Engineer: The target is a DUF4176 domain-containing protein from Limosilactobacillus, or possibly one domain of it: MTKVNLLPMGSLVYLKGGDMKLMIIARGPVFEDDHGETVYADYLGVPHPGGFQPDEGAFFNQDAVDRLIFRGYEDEEEERYQEIYAEWEADLDIKKAKTPE

The starting binder is an antibody Fv, numbered sequentially along each chain: VH: EVQLVESGGGLVQPGKSLKLSCEASGFIIIISEMHWVRQAPGRGLESVAYILPMSKKQKYADAVKGRFTVSRDNAKNLLFLQMNILKSEDTAMYYCARLDLTRMYWGQGTMVTVSS VL: DIQMTQSPSSLPASLGDRVTINCQASQDIKKALNWYQQKPGKAPKLLIYYARYLNDGVPSRFSGSGSGRDSSFTISSLESEDIGSYYCQQHYKLPITFGPGTKLEIK

The predicted pose of the binder on its target:
């Protein structure tokens, strides 16, 4: 099991095919997709600079990231989080959500 | 610091309604996996309901389906449990809880007593 | 739903003892298991998460292990403040479910 390399909380990105900056505000969200299935994603992001509005969040995965604009804050807690996340993700039997275009 | 504070418990007669509130600080409820868990006096812990991040659908234990409703006030960062048609077996301490990946955070609980 | 059992249901022990509580799931839950201490009239206090990680501020005499269907919780040397009830809880599948609890008592 390799260590997961998630972007830190507060990171800013552009997605492939998108023109809006997104700030990462959650990692590993478990949610219900459009078909009613329980799935997970790497990230939940919100538009920068306006931030969270109820209908404006986007779930996306690492493979959808086109460009990292700003890497968020990291400290010793991040290392432990990354290790636990890797174990948690490896144990899951729910599907990873596919990133929207 | 993550904190959850439940309120709205009390003594109520069977068949009546009660609405519990959970105020969250240090995190945002709409993007979180949230749980209502209860514990009858001298008994174990039992899941009552849950709601997933960004979801409009709530899930309920069989014992409370059709009687209890979970809702959120996103502007105030509140989670609610509307309890209708209360029965004596609903008597319990009710906890609001958040699951963050693998770690559970709990409120202090609010006591609901259903008695004639 | 995933059913959880615990053994023993009641555990008398002496100060300084090594204490072990076991938890069993009705199906494989991997490491998605938490341990709680509960004092009378208080909310559950998280001690161990994801089978083995010590929660912030929890003394190192507490530990957890296990994976799959069987997990255990250990207090290496019992102290008087450790009296209370202990619960395991799985979060592998929704809804979350709890063991029936173990009362830890001083002999």
């Amino acid at each position: 099991m390799t260590k997961v390399n998630l972007l830190p909380m507060g990171s800013l990105v552009y997605l492939k095919g998108g023109d809006m900056k997104l700030m990462i505000i959650a990692r590993g969200p478990v949610f219900e997709d459009d078909h009613g299935e329980t799935v997970y994603a790497d990230y939940l992001g919100v538009p920068h600079p306006g931030g969270f509005q109820p209908d404006e969040g986007a779930f996306f995965n690492q493979d959808a990231v086109d460009r990292l604009i700003f890497r968020g804050y990291e400290d010793e807690e991040e290392e432990r989080y990354q290790e636990i996340y890797a174990e948690w993700e490896a144990d899951l039997d729910i599907k990873k959500a596919k990133t929207p275009e | 610091e993550v904190q959850l504070v439940e309120s709205g418990g009390g003594l109520v007669q069977p068949g009546k309604s009660l609405k519990l509130s959970c105020e969250a600080s240090g995190f945002i409820i709409i993007i979180s996996e949230m749980h209502w868990v209860r514990q009858a006096p001298g008994r174990g812990l039992e899941s009552v309901a849950y709601i997933l991040p960004m979801s409009k659908k709530q899930k309920y234990a069989d014992a409370v389906k059709g009687r209890f409703t979970v809702s959120r006030d996103n502007a105030k960062n509140l989670l609610f449990l509307q309890m209708n048609i209360l029965k004596s077996e609903d008597t319990a301490m009710y906890y609001c809880a958040r699951l963050d990946l693998t770690r559970m955070y709990w409120g202090q609980g609010t006591m609901v007593t259903v008695s004639s | 739903d995933i059913q959880m059992t615990q053994s023993p249901s009641s555990l008398p022990a002496s100060l300084g003892d090594r204490v072990t509580i076991n938890c069993q799931a009705s199906q494989d839950i991997k490491k998605a298991l938490n341990w709680y201490q509960q004092k009378p009239g208080k909310a559950p206090k998280l001690l161990i998460y994801y089978a083995r990680y010590l929660n912030d501020g929890v003394p190192s005499r507490f530990s957890g292990s296990g994976s799959g269907r069987d997990s255990s919780f250990t207090i290496s040397s019992l102290e008087s403040e450790d009296i209370g009830s202990y619960y395991c809880q799985q979060h592998y599948k929704l809804p979350i479910t709890f063991g029936p609890g173990t009362k830890l008592e001083i002999k």

What does the site look like?

Analyst: VH covers a largely hydrophobic patch around target I25, V30, F31, L44, F52 and F59. Its CDR-H3 reaches a target helix bearing Y81, I84, Y85 and W88, while VL faces the acidic target residues E87, D91 and D93. All structures and outcomes here come from computation, with nothing measured experimentally.

Engineer: Is VH L101->Q likely to be harmful to binding?

Analyst: No, it is likely beneficial, and this mutant becomes the running best. In CDR-H3, the leucine lies against target Y81, Y85 and W88. Glutamine stays against W88, touches G28, and hydrogen-bonds to Y81 and the backbone of R27 and G28, while its own backbone bonds to W88. This aromatic pocket seems to hold polar groups that leucine cannot satisfy.

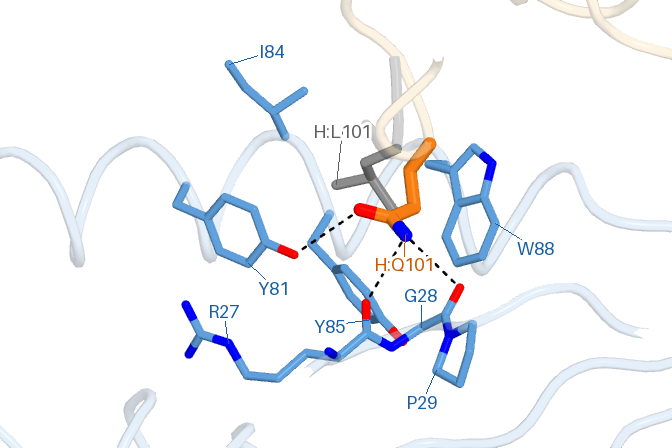
VH L101->Q near target R27, G28, Y81, Y85 and W88, with the old side chain gray, the new one orange and target residues blue. These views use one predicted model apiece and draw its polar contacts as dashes; the text follows the consensus of the predictions, so the two can differ.

Engineer: What is the expected affinity change for VL L54->N?

Analyst: None to speak of, so the running best stays. The CDR-L2 leucine reaches target R80 only through a backbone hydrogen bond, and asparagine makes no lasting contact. That bond appears dispensable.

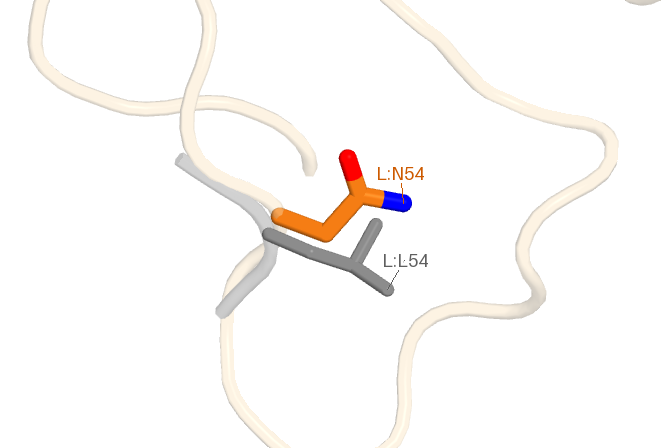
VL L54->N, with no target residue near enough to draw.

Engineer: What does VL Y50->L do to the strength of the complex?

Analyst: It is predicted to weaken it greatly, so it is dropped. This CDR-L2 tyrosine rests against target E87 and W88 and hydrogen-bonds to D91. Leucine keeps the first two contacts but has no hydroxyl for D91. VH Q101 also loses its bond to target Y81, and VH T102 its contact with I84. New contacts elsewhere do not compensate, which suggests the tyrosine helps seat both chains on the helix.

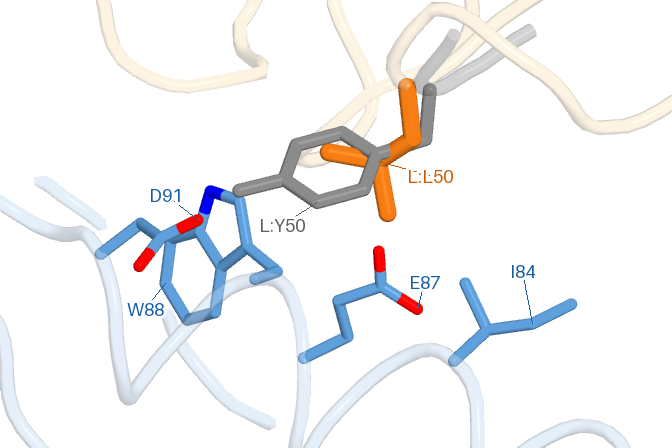
VL Y50->L beside target I84, E87, W88 and D91.

Engineer: Is VH Q101->D likely to be harmful?

Analyst: Yes, likely very harmful, and glutamine stays. The mutant has no reliable modelled pose, so its contacts are unknown. Aspartate cannot donate side-chain hydrogen bonds as glutamine can, and burying its charge near the target's backbone carbonyls would plausibly be costly.

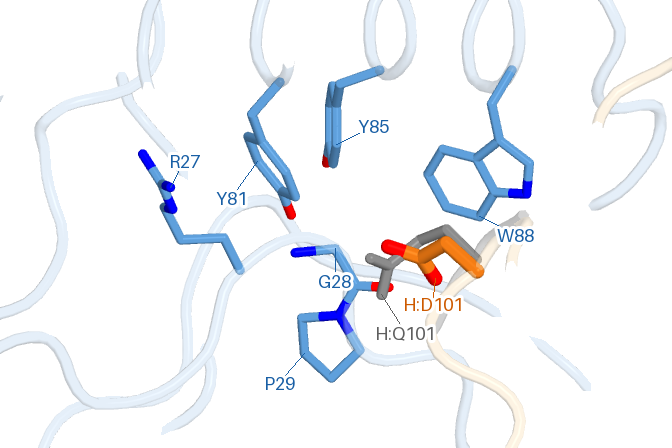
VH Q101->D overlaid on the earlier design's pose, with target R27, G28, Y81 and W88.

Engineer: What affinity change is expected for VL Y53->L?

Analyst: Hardly any, and the running best stands. The CDR-L2 tyrosine touches target I84 and E87 and hydrogen-bonds to E87, whereas leucine keeps only I84. VL Y49 and L54 lose their target contacts too, while VH K56 gains a salt bridge to target D55. Either that offsets the losses or this tyrosine matters less than VL Y50.

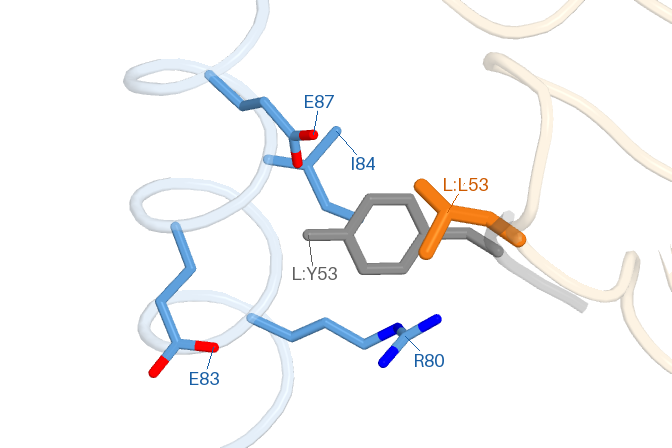
VL Y53->L alongside target R80, E83, I84 and E87.

Engineer: What does VL Y92->K do to the complex's strength?

Analyst: Nothing notable in the prediction, so it is not kept. Both residues at this CDR-L3 position hydrogen-bond to the backbone of target D91. Where tyrosine leans on target D93, lysine forms a salt bridge, but neighbouring VL K93 loses its own bridge to D93. One lysine apparently just replaces the other.

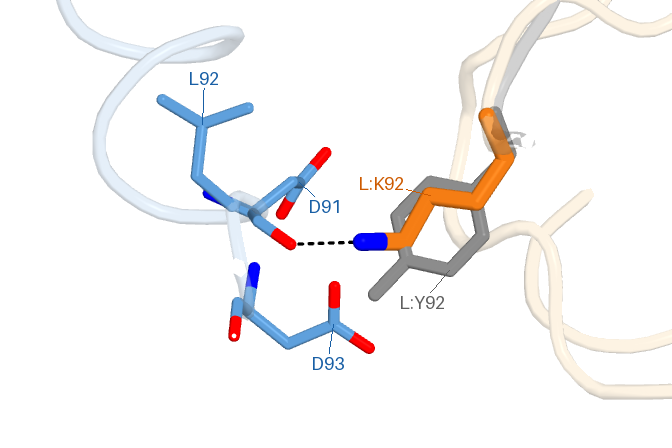
VL Y92->K next to target D91, L92 and D93.

Engineer: Is VL L94->R likely to hurt binding?

Analyst: No, it likely helps, and it joins VH Q101 in the running best. The CDR-L3 leucine has no persistent target contact, and arginine only grazes target V30. The contacts do not explain the gain, though a positive charge may suit this acidic target.

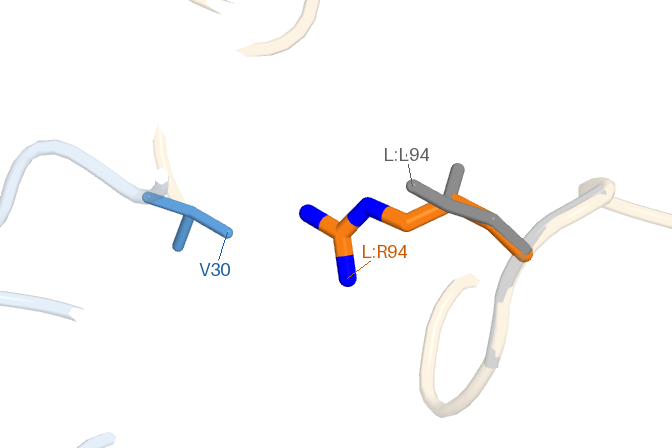
VL L94->R near target V30.

Engineer: What is the expected affinity change for VH P53->E + VH Q101->R?

Analyst: A decrease, so neither is carried forward. In CDR-H2, proline rests on target V30, while glutamate touches P29 and hydrogen-bonds to the V30 backbone. Arginine at 101 keeps the bonds to the target's R27 and G28 backbone and lies against G28, Y85 and W88, but the backbone bond to W88 goes. So does VL Y92's bond to target D91. Burying either new charge could be costly, but the two effects cannot be separated.

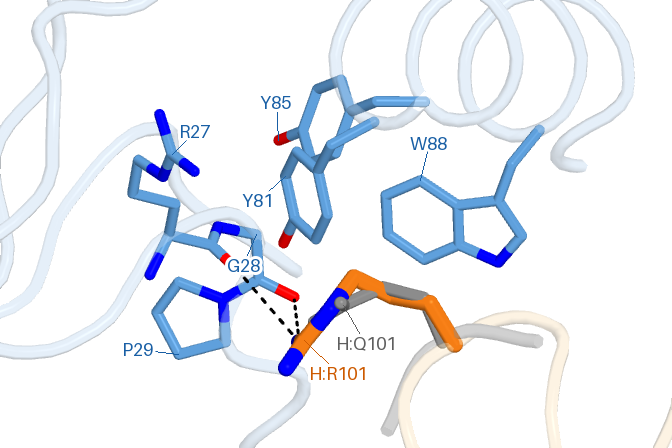
VH Q101->R, one of the paired mutations, among target R27, G28, Y85 and W88.

Engineer: What does VL Y53->W + VL Y92->W do to the strength of the complex?

Analyst: It weakens it sharply in the model, and both tyrosines stay. Tryptophan at 53 keeps the contact with target I84 and a hydrogen bond to E87, and spreads onto R80 and E83. At 92 it covers target D91, L92 and D93 but gives up the bond to the D91 backbone. VH Q101 also loses its backbone bond to target W88. The larger rings may shift the fit, though neither can be blamed individually.

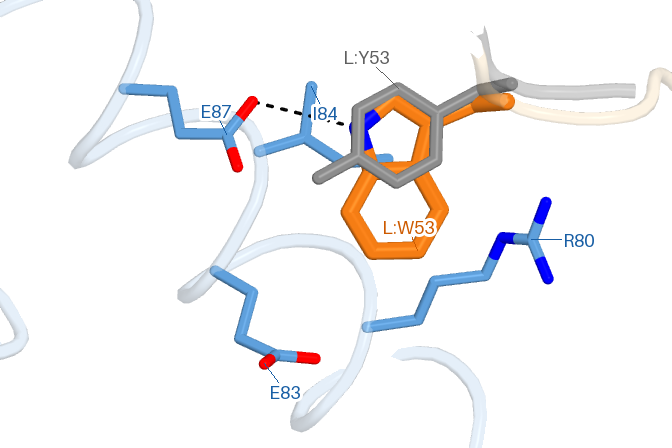
VL Y53->W, one of the paired mutations, beside target R80, E83, I84 and E87.

Engineer: Is VH T102->V likely to be harmful?

Analyst: No, likely neutral, which leaves the running best unchanged. Threonine and valine have similar shapes, and both nestle against target I84 and W88 from CDR-H3, so the hydroxyl seems unnecessary. VL Y92's bond to the target D91 backbone disappears without evident cost.

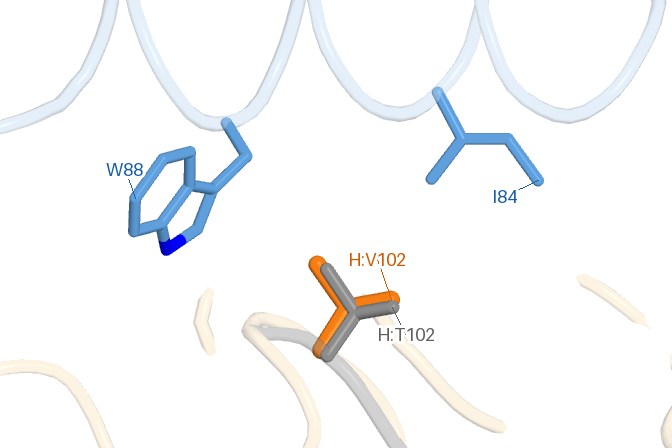
VH T102->V against target I84 and W88.

Engineer: What affinity change is expected for VH Q101->N + VL Y49->E?

Analyst: An increase, and both enter the running best. The shorter amide keeps the bond to the target's G28 backbone and the contact with W88, and bonds to Y81, though the hydrogen bonds to R27 and W88 go. The framework tyrosine at VL 49 hydrogen-bonds to target R80 and touches I84; glutamate instead forms a salt bridge with R80.

Nearby, VL Y50 gains target I84 and VL Y53 gains E83, while VL Y92 loses its bond to D91 and VH R103 comes close to the like-charged target R80. Both mutations look chemically suitable, but the credit belongs to the pair.

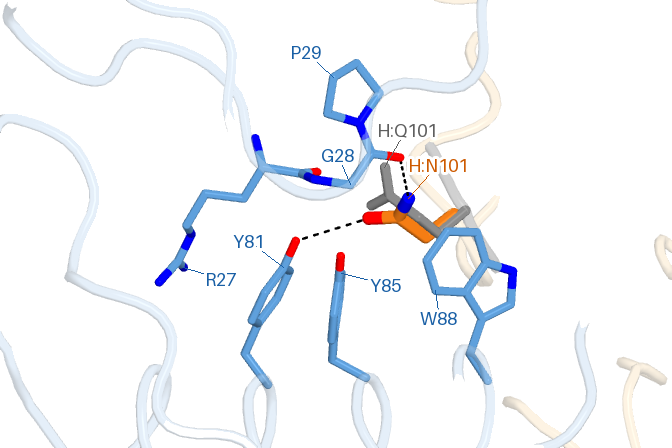
VH Q101->N, one of the paired mutations, among target R27, G28, Y81 and W88.

Engineer: What does VH S32->N + VL E49->Y do to the complex's strength?

Analyst: Nothing notable is predicted, so VH S32 and VL E49 remain. Neither residue at 32, in CDR-H1, holds a target contact. The restored tyrosine trades the bridge to target R80 for contact with I84. VH N101's bond to target Y81 and VL Y50's contact with I84 vanish, but so does the close approach of VH R103 to R80. The salt bridge therefore seems optional, although the accompanying mutation clouds that inference.

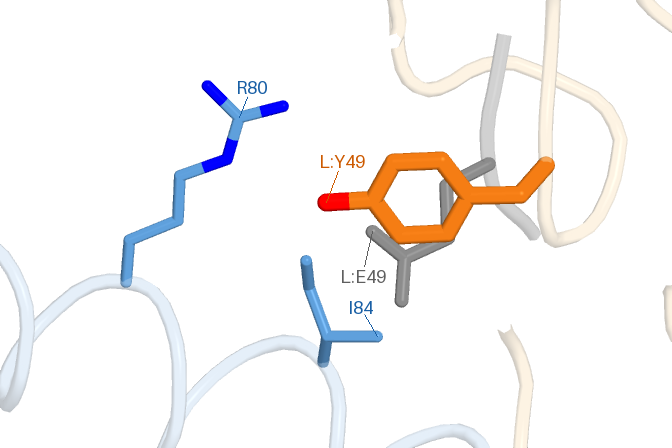
VL E49->Y, one of the paired mutations, near target R80 and I84.

Engineer: Is VL R94->F likely to harm binding?

Analyst: Yes, likely harmful, so arginine stays. Phenylalanine makes fuller contact with target V30, and VL Y92 regains its bond to the D91 backbone, so the contacts do not account for the decline. Since arginine outperforms both leucine and phenylalanine, charge or polarity may matter more here than hydrophobic contact.

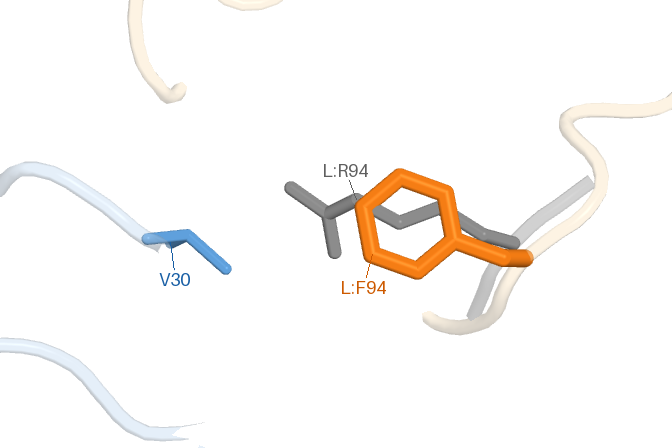
VL R94->F near target V30.

Engineer: What is the expected affinity change for VH R103->K?

Analyst: Essentially none, and the running best holds. This CDR-H3 arginine sits close to target R80, while lysine has no settled contact. Any repulsion is probably mild, though lysine keeps the positive charge and so tests it only partly.

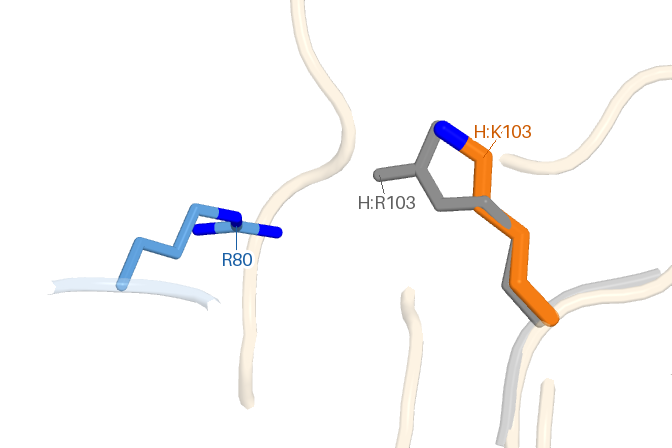
VH R103->K near target R80.

Engineer: What does VL Y92->I do to the strength of the complex?

Analyst: Little in the prediction, so tyrosine stays. It lies against target D93, whereas isoleucine only brushes D91 and D93. VL K93 loses its salt bridge to D93, but VL K30 and K31 gain hydrogen bonds to target D91, and VL Y50 gains one to the E87 backbone. This edge of the interface seems able to rearrange.

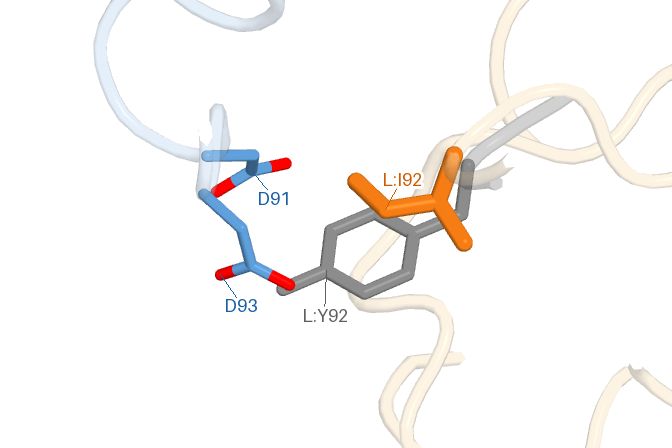
VL Y92->I beside target D91 and D93.

Engineer: Which design is best overall?

Analyst: The one carrying VH L101->N + VL Y49->E + VL L94->R. It is predicted to bind far better than the start, with a confidently modelled interface. Its sequence is: VH: EVQLVESGGGLVQPGKSLKLSCEASGFIIIISEMHWVRQAPGRGLESVAYILPMSKKQKYADAVKGRFTVSRDNAKNLLFLQMNILKSEDTAMYYCARLDNTRMYWGQGTMVTVSS VL: DIQMTQSPSSLPASLGDRVTINCQASQDIKKALNWYQQKPGKAPKLLIEYARYLNDGVPSRFSGSGSGRDSSFTISSLESEDIGSYYCQQHYKRPITFGPGTKLEIK

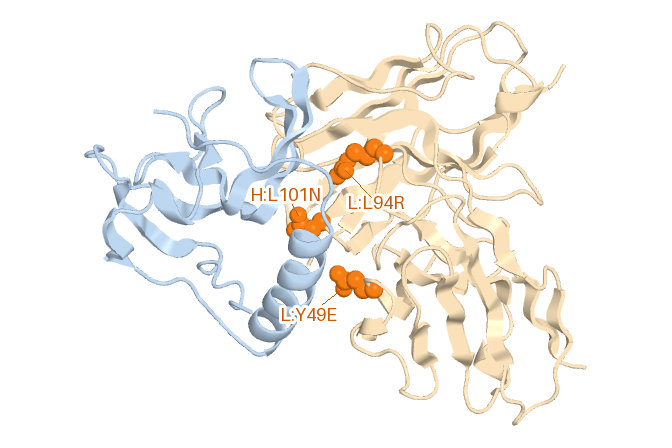
The whole final complex, with the target pale blue, the binder pale orange and side chains that differ from the start as orange spheres.

Engineer: What does this target want from a binder?

Analyst: The predictions favor a neutral amide at VH 101, bonding to target Y81 and the backbone around G28 while resting against W88. They favor tyrosine at VL 50, bridging target W88 and D91, and arginine over hydrophobic residues at VL 94. Threonine or valine suits VH 102 against target I84 and W88, and glutamate at VL 49 pairs with R80 without appearing essential.

The modelled interface also rests on hydrophobic VH I30, I31, L52 and M54 over the target's nonpolar patch, and on VL K31, R52 and K93 along its acidic residues, though no mutant probes these. VL 53, 54 and 92 and VH 103 tolerate some substitution.

The predictions argue against aspartate at VH 101, leucine at VL 50 and phenylalanine at VL 94. They also disfavor paired tryptophans at VL 53 and 92, and glutamate at VH 53 combined with arginine at VH 101, even though both pairs add contacts.